Biochemist: The target is peptide deformylase from Chloroflexota: MSIVPLTELGNPLLRQPSTPFSDPTSPEVARVLANMRDTLHAYRAQTGYGRAISAPQIGVLKRLIYIDTADTTLELVNPRFERWSRDEDERYESCFSFPGMWGLVQRPLSVVVVGWTSQGVEQRIEASGSLARIIQHEMDHLDGFVWLDRNPDLHSLCTTGEYEKRYTSR

The starting nanobody, numbered sequentially along its chain, is: EVQLVESGGGVVQPGGSLRLSCAASGFTISRYITYWYRQAAGIERELIATININGYANYVDSVKGRFTISRDNSENTMYLQMNSLRAEDTGLYYCARDGGRYRNRLYWGQGTLVTVSS

Predicted complex (target, then binder):
Amino acid sequence: MSIVPLTELGNPLLRQPSTPFSDPTSPEVARVLANMRDTLHAYRAQTGYGRAISAPQIGVLKRLIYIDTADTTLELVNPRFERWSRDEDERYESCFSFPGMWGLVQRPLSVVVVGWTSQGVEQRIEASGSLARIIQHEMDHLDGFVWLDRNPDLHSLCTTGEYEKRYTSR
Amino acid sequence: EVQLVESGGGVVQPGGSLRLSCAASGFTISRYITYWYRQAAGIERELIATININGYANYVDSVKGRFTISRDNSENTMYLQMNSLRAEDTGLYYCARDGGRYRNRLYWGQGTLVTVSS
């Protein structure tokens, strides 16, 4: 079985920091990554949303991120930030660990992240724009945070339906 | 002002035990994720244990079963109970608090030295 139930907001596991894998190339990494990928793809097929997933969202408290967008596919084992920009912006985010809610999230515009692939290759990724935001969203999960923790204004919170009426037409 | 002060370090024989304390001031320890890190000479600081807001603990594999993280909210203090100590556990032990809004920017203590030697 490669599709795993999501860990939802309210489950204490989602609030627990994850620890690194001892070996990025281990069979454990490969298995968790496969489950994460399959879970993300199933969610996206059902809902049209979902660009990334972290291991805690499938109940595994290890530091692993999988990103799969139209432009980029990344696997980051044991990722850490090397640098982040001083300048920040606010963009709407959502999370499939508590679906149906969107809100503004304040984050640095760019980051540098270092991590490993499941093939043992160290990667240094300089990210900006959407990719930077996605990486930071997933890194928060590894540290026991969710996007709501970064919300600057509770009045920005909205349902997916209301979000789509106002922000997705362009 | 956020402050973290470690204590309880010292010299201990292999197989021995030691309990470290991290006294917090300027914040309520139970409202933040807190950590123990260690640093051996010439090596980067490494995470060894965490305790989240709900009191749930997580450990790196090398200390699992030997170390226990805990806190006493009435004393605003976090602890690390270290059992079955090994020479490889020698190093400077730091407690830390999550940065809240600041990504990967932890608040650090000054450290307490643990030496495991015969």

Structural biologist: All the structures and binding outcomes we discuss are computed predictions, and none comes from an assay.

Biochemist: The first step is N58→T, in the binder's CDR2. What happens?

Structural biologist: The starting design cannot be placed reliably on the target, so N58 has no known partners. The swap is expected to hurt. The variant's placement is uncertain too, leaving no contacts to explain why.

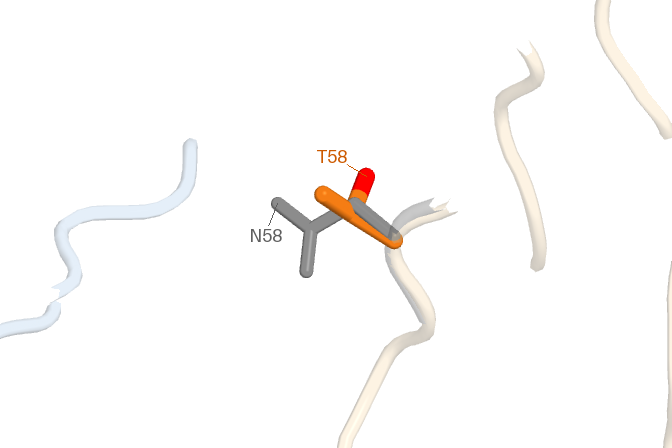
The binder's N58→T swap, old side chain gray and new orange, with no target residue (blue in close-ups) near enough to draw. Here and below, any dashes link polar atoms that lie close in one sampled model; the text follows the consensus of the predictions, so the two can differ.

Biochemist: What about N54→L in CDR2 with R101→Y in CDR3?

Structural biologist: Neither original residue has dependable contacts. The pair is predicted to be deleterious, and I can't divide the blame between them.

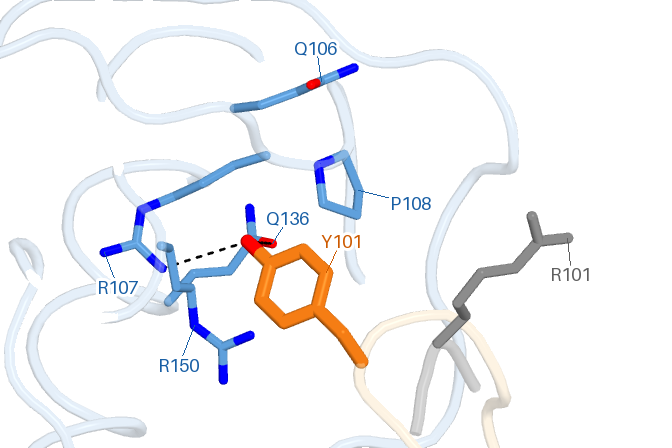
The R101→Y swap with target residues Q106, R107, P108, Q136 and R150.

Biochemist: And two aromatic rings, I33→F in CDR1 plus N58→Y?

Structural biologist: What I33 and N58 touch is unresolved. Together the swaps are expected to diminish binding, and no credible binding mode emerges.

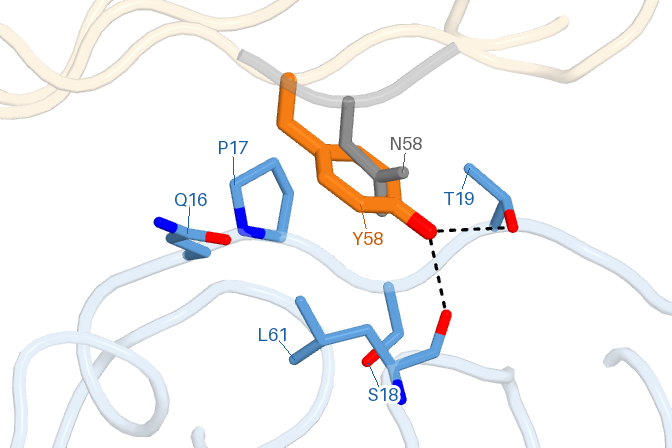
The N58→Y swap with target residues Q16, P17, S18, T19 and L61.

Biochemist: How does R103→F, in CDR3, fare alone?

Structural biologist: R103 has no assignable partner. Trading its positive charge for a hydrophobic ring is predicted to hurt, for reasons the uncertain structure can't reveal.

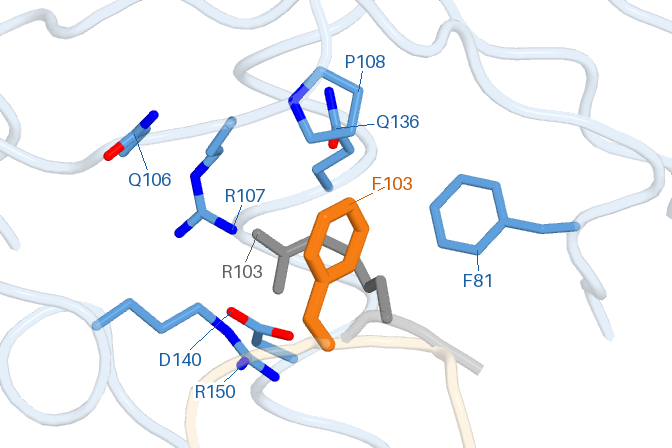
The R103→F swap with target residues including F81, P108 and R150.

Biochemist: Suppose R103→V comes with A57→R in CDR2?

Structural biologist: Again, the old contacts are unknown. Removing an arginine from one loop and adding one to another is predicted to be deleterious, and the placement stays doubtful.

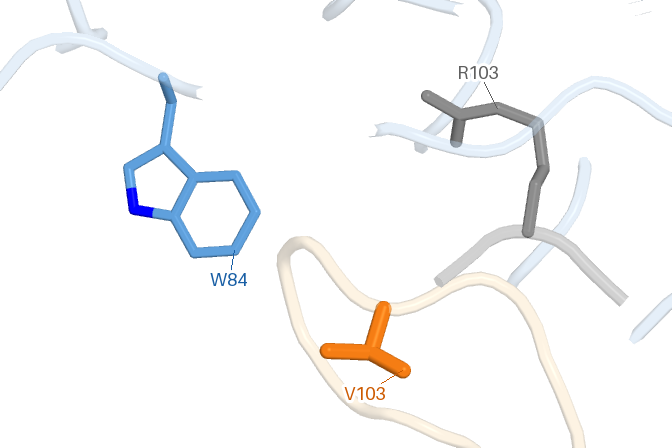
The R103→V swap with target residue W84.

Biochemist: What of the neighbouring swaps R103→I and N104→D?

Structural biologist: I can't locate either old side chain against the target. This combination is expected to hurt. It makes CDR3 more negative, but no trustworthy contact links that to the outcome.

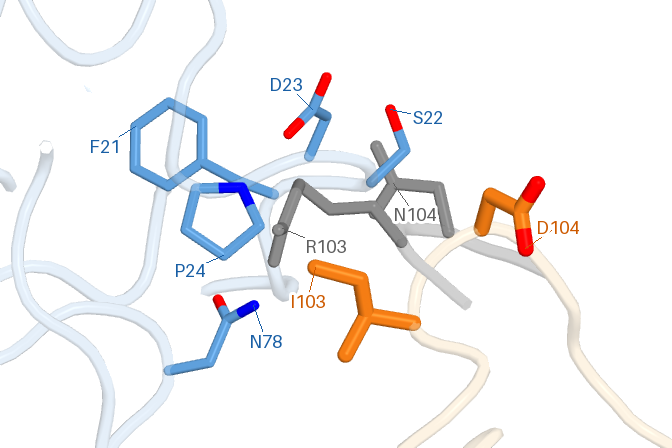
The R103→I and N104→D swaps with target residues F21, S22, D23, P24 and N78.

Biochemist: What does shortening a side chain do, as in I33→A?

Structural biologist: I33 has no defined role in the starting design. Alanine is predicted to diminish binding, with no structural explanation available.

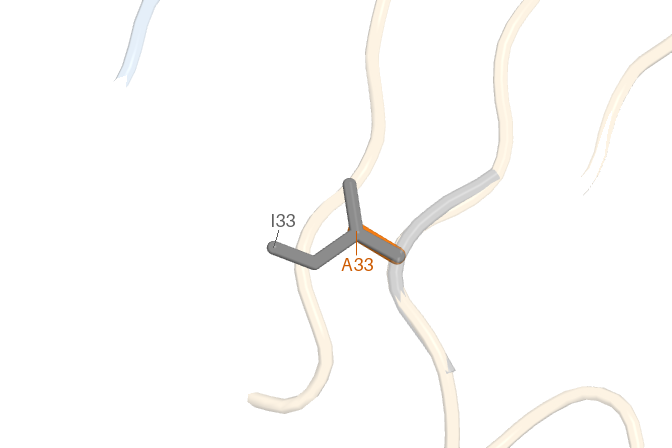
The I33→A swap, with no target residue near enough to draw.

Biochemist: And N54→V with Y59→D, both in CDR2?

Structural biologist: Their original partners are likewise unclear. The prediction is deleterious, with no convincing placement, so the starting sequence remains the working design.

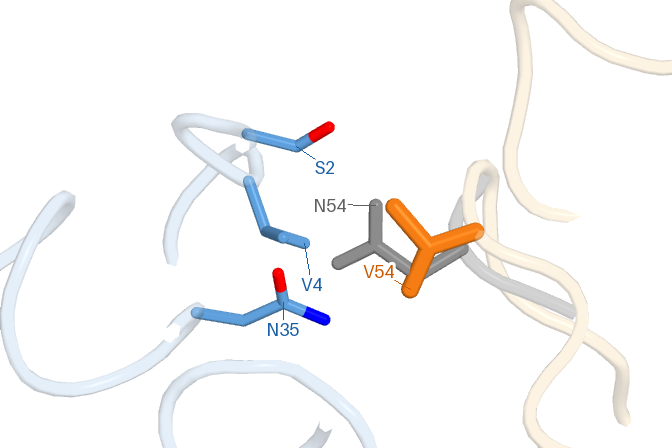
The N54→V swap with target residues S2, V4 and N35.

Biochemist: How about N54→F?

Structural biologist: The small, polar N54 has no established contacts. Phenylalanine is expected to help, and it enters the working design. The binder now adopts a credible pose, with F54 resting against the target's helix residues P12 and R15. A flat aromatic face probably suits the proline ring and the long arginine side chain, giving CDR2 a foothold.

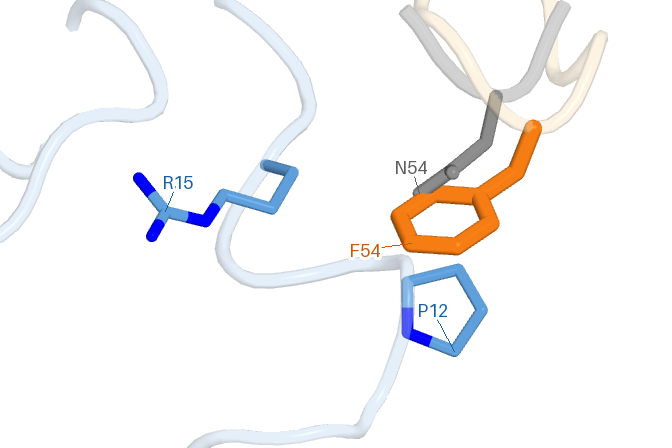
The N54→F swap with target residues P12 and R15.

Biochemist: With F54 in place, what do A57→S and N104→G do?

Structural biologist: Beforehand, A57 grazes target Q16, and N104 lies against target W84. The pair is predicted to boost binding greatly, and both swaps are carried forward.

Their own contacts are slight: S57 brushes target Q16 and P17, and G104 brushes target F81 and W84. However, the whole binder shifts. Its I33 moves from target P17 to D143, its Y35 leaves P17, and its framework L47 meets target P20. Binder N52 trades a hydrogen bond with the target backbone at P12 for one at R15. Small, flexible glycine may let CDR3 settle differently, but neither swap appears alone, so neither can take the credit.

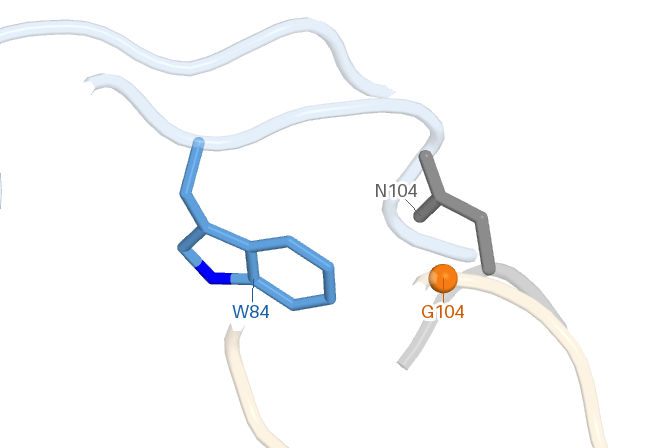
The N104→G swap with target residue W84.

Biochemist: From there, what follows from Y56→I in CDR2?

Structural biologist: Y56 leans on target R15 and Q16. Replacing it is expected to hurt. I56 touches target P12 and Q16, with a backbone hydrogen bond to Q16, but loses R15. The binder shifts again: its I33 and Y35 return to target P17, and its T50 gains a backbone hydrogen bond to Q16. Meanwhile, binder I33 and N52 lose target D143, and binder L47 loses target P20. The tyrosine ring may hold the more favorable orientation, so that the new hydrogen bonds don't compensate. Y56 stays.

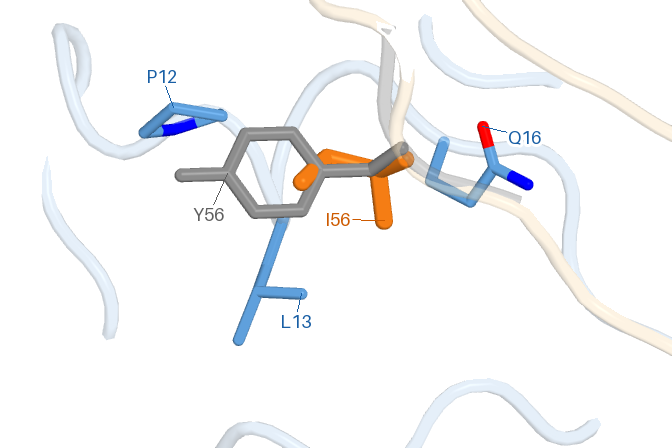
The Y56→I swap with target residues P12, L13 and Q16.

Biochemist: What if N52→I accompanies Y56→T in that loop?

Structural biologist: N52 hydrogen-bonds to the target backbone at R15 and D143, while Y56 covers target R15 and Q16. This step is predicted to be strongly deleterious, and the binder no longer has a reliable pose. Isoleucine's side chain cannot form hydrogen bonds, and threonine lacks tyrosine's broad surface. Either loss, or both, could be responsible.

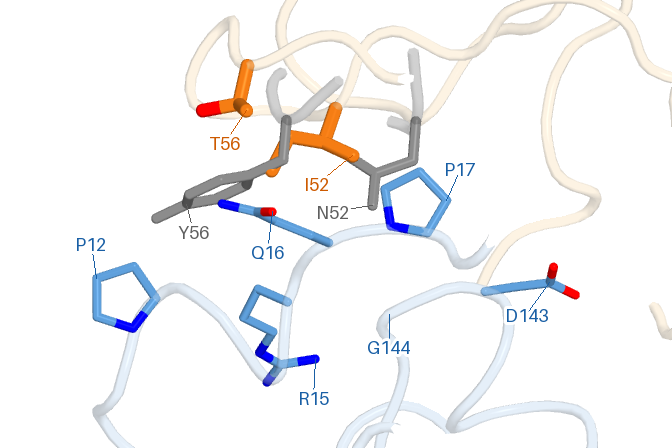
The N52→I and Y56→T swaps with target residues including R15, Q16 and D143.

Biochemist: And F54→L?

Structural biologist: In the working design, F54 now nestles against target R15, G144 and F145. Leucine is expected to diminish binding sharply, and the placement becomes uncertain. Being hydrophobic seems insufficient here, and the ring's size and flatness probably matter.

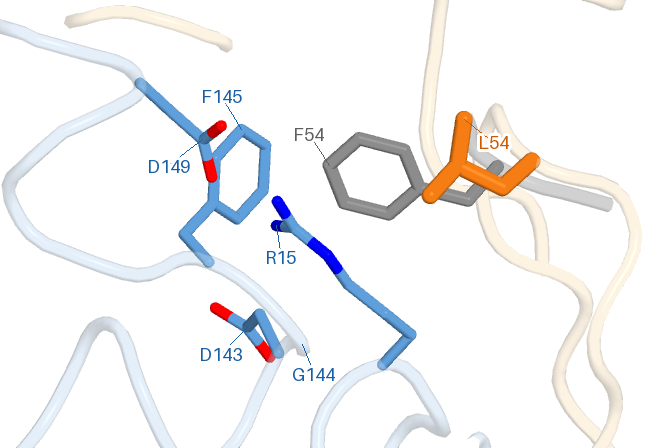
The F54→L swap with target residues including R15, G144 and F145.

Biochemist: How do N58→Q and R101→W fare together?

Structural biologist: N58 sits against target P17 and T19 and hydrogen-bonds to the P17 backbone. R101 lies along target W84 and P108 and forms a salt bridge with E88, although the target's positive R150 is nearby. The swaps are predicted to hurt badly, leaving no dependable new contacts. Longer glutamine may overshoot the backbone bond, and tryptophan cannot keep the salt bridge, but their effects can't be separated.

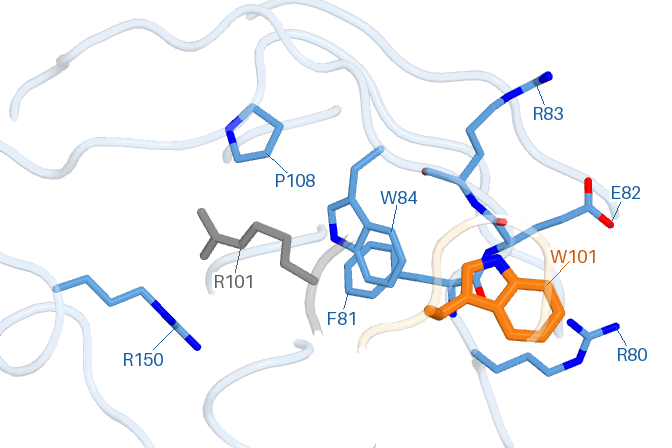
The R101→W swap with target residues including W84, P108 and R150.

Biochemist: What does F54→H do?

Structural biologist: The phenylalanine it replaces contacts target R15, G144 and F145. Histidine is predicted to be deleterious, though less so than leucine. H54 still touches F145 and adds a hydrogen bond to the G144 backbone, but no longer rests on R15. A smaller, polar ring apparently preserves only part of the fit, so F54 stays.

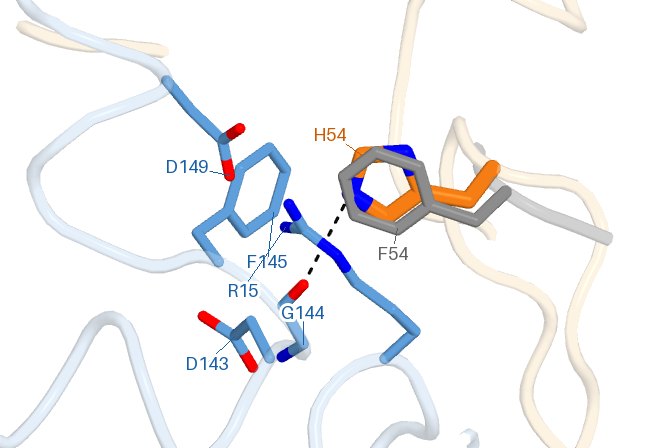
The F54→H swap with target residues including R15, G144 and F145.

Biochemist: And T50→I with N52→R, both in CDR2?

Structural biologist: T50 touches target P17, and N52 bridges the target backbone at R15 and D143. The pair is expected to diminish binding greatly, and no trustworthy pose remains. Arginine may be too long for that bridge, or isoleucine may crowd P17.

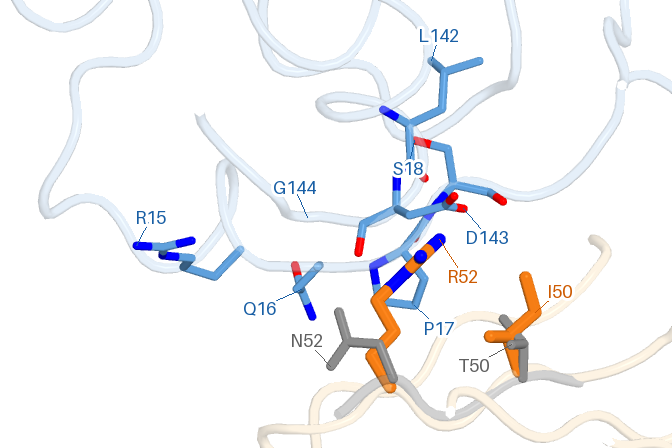
The T50→I and N52→R swaps with target residues including R15, P17 and D143.

Biochemist: Which design comes out best overall?

Structural biologist: The one carrying N54→F, A57→S and N104→G. It is predicted to bind far better than the start, with moderate confidence in its interface.

Its sequence is: EVQLVESGGGVVQPGGSLRLSCAASGFTISRYITYWYRQAAGIERELIATINIFGYSNYVDSVKGRFTISRDNSENTMYLQMNSLRAEDTGLYYCARDGGRYRGRLYWGQGTLVTVSS

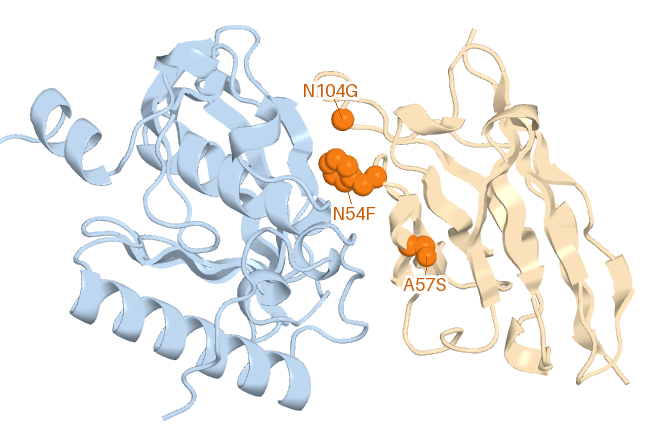
The whole final complex, target pale blue and binder pale orange, with side chains that differ from the start as orange spheres.

Biochemist: So what does this target want from a binder?

Structural biologist: The predictions favor a CDR2 that spans two target stretches, R15 to T19 and D143 to F145. The clearest preferences, supported by single swaps, are aromatic: phenylalanine at binder position 54 and tyrosine at 56, both against target R15. Short, polar N52 and N58 supply hydrogen bonds to the target backbone, while binder T50 and I53 cover target P17 and F145, respectively.

In CDR3, positive R101 and aromatic Y102 both engage target W84 and E88. Elsewhere, binder I33 meets target D143, binder L47 meets target P20, and binder D61 forms a salt bridge with target K62. Small S57 and G104 are favored as a pair, despite touching little.

The predictions argue against branched aliphatic side chains at 54 or 56, and against histidine at 54. They also discourage bulkier residues at 50, 52 and 58 and losing the charge at 101, though those warnings rest on paired swaps once the binder occupies this site.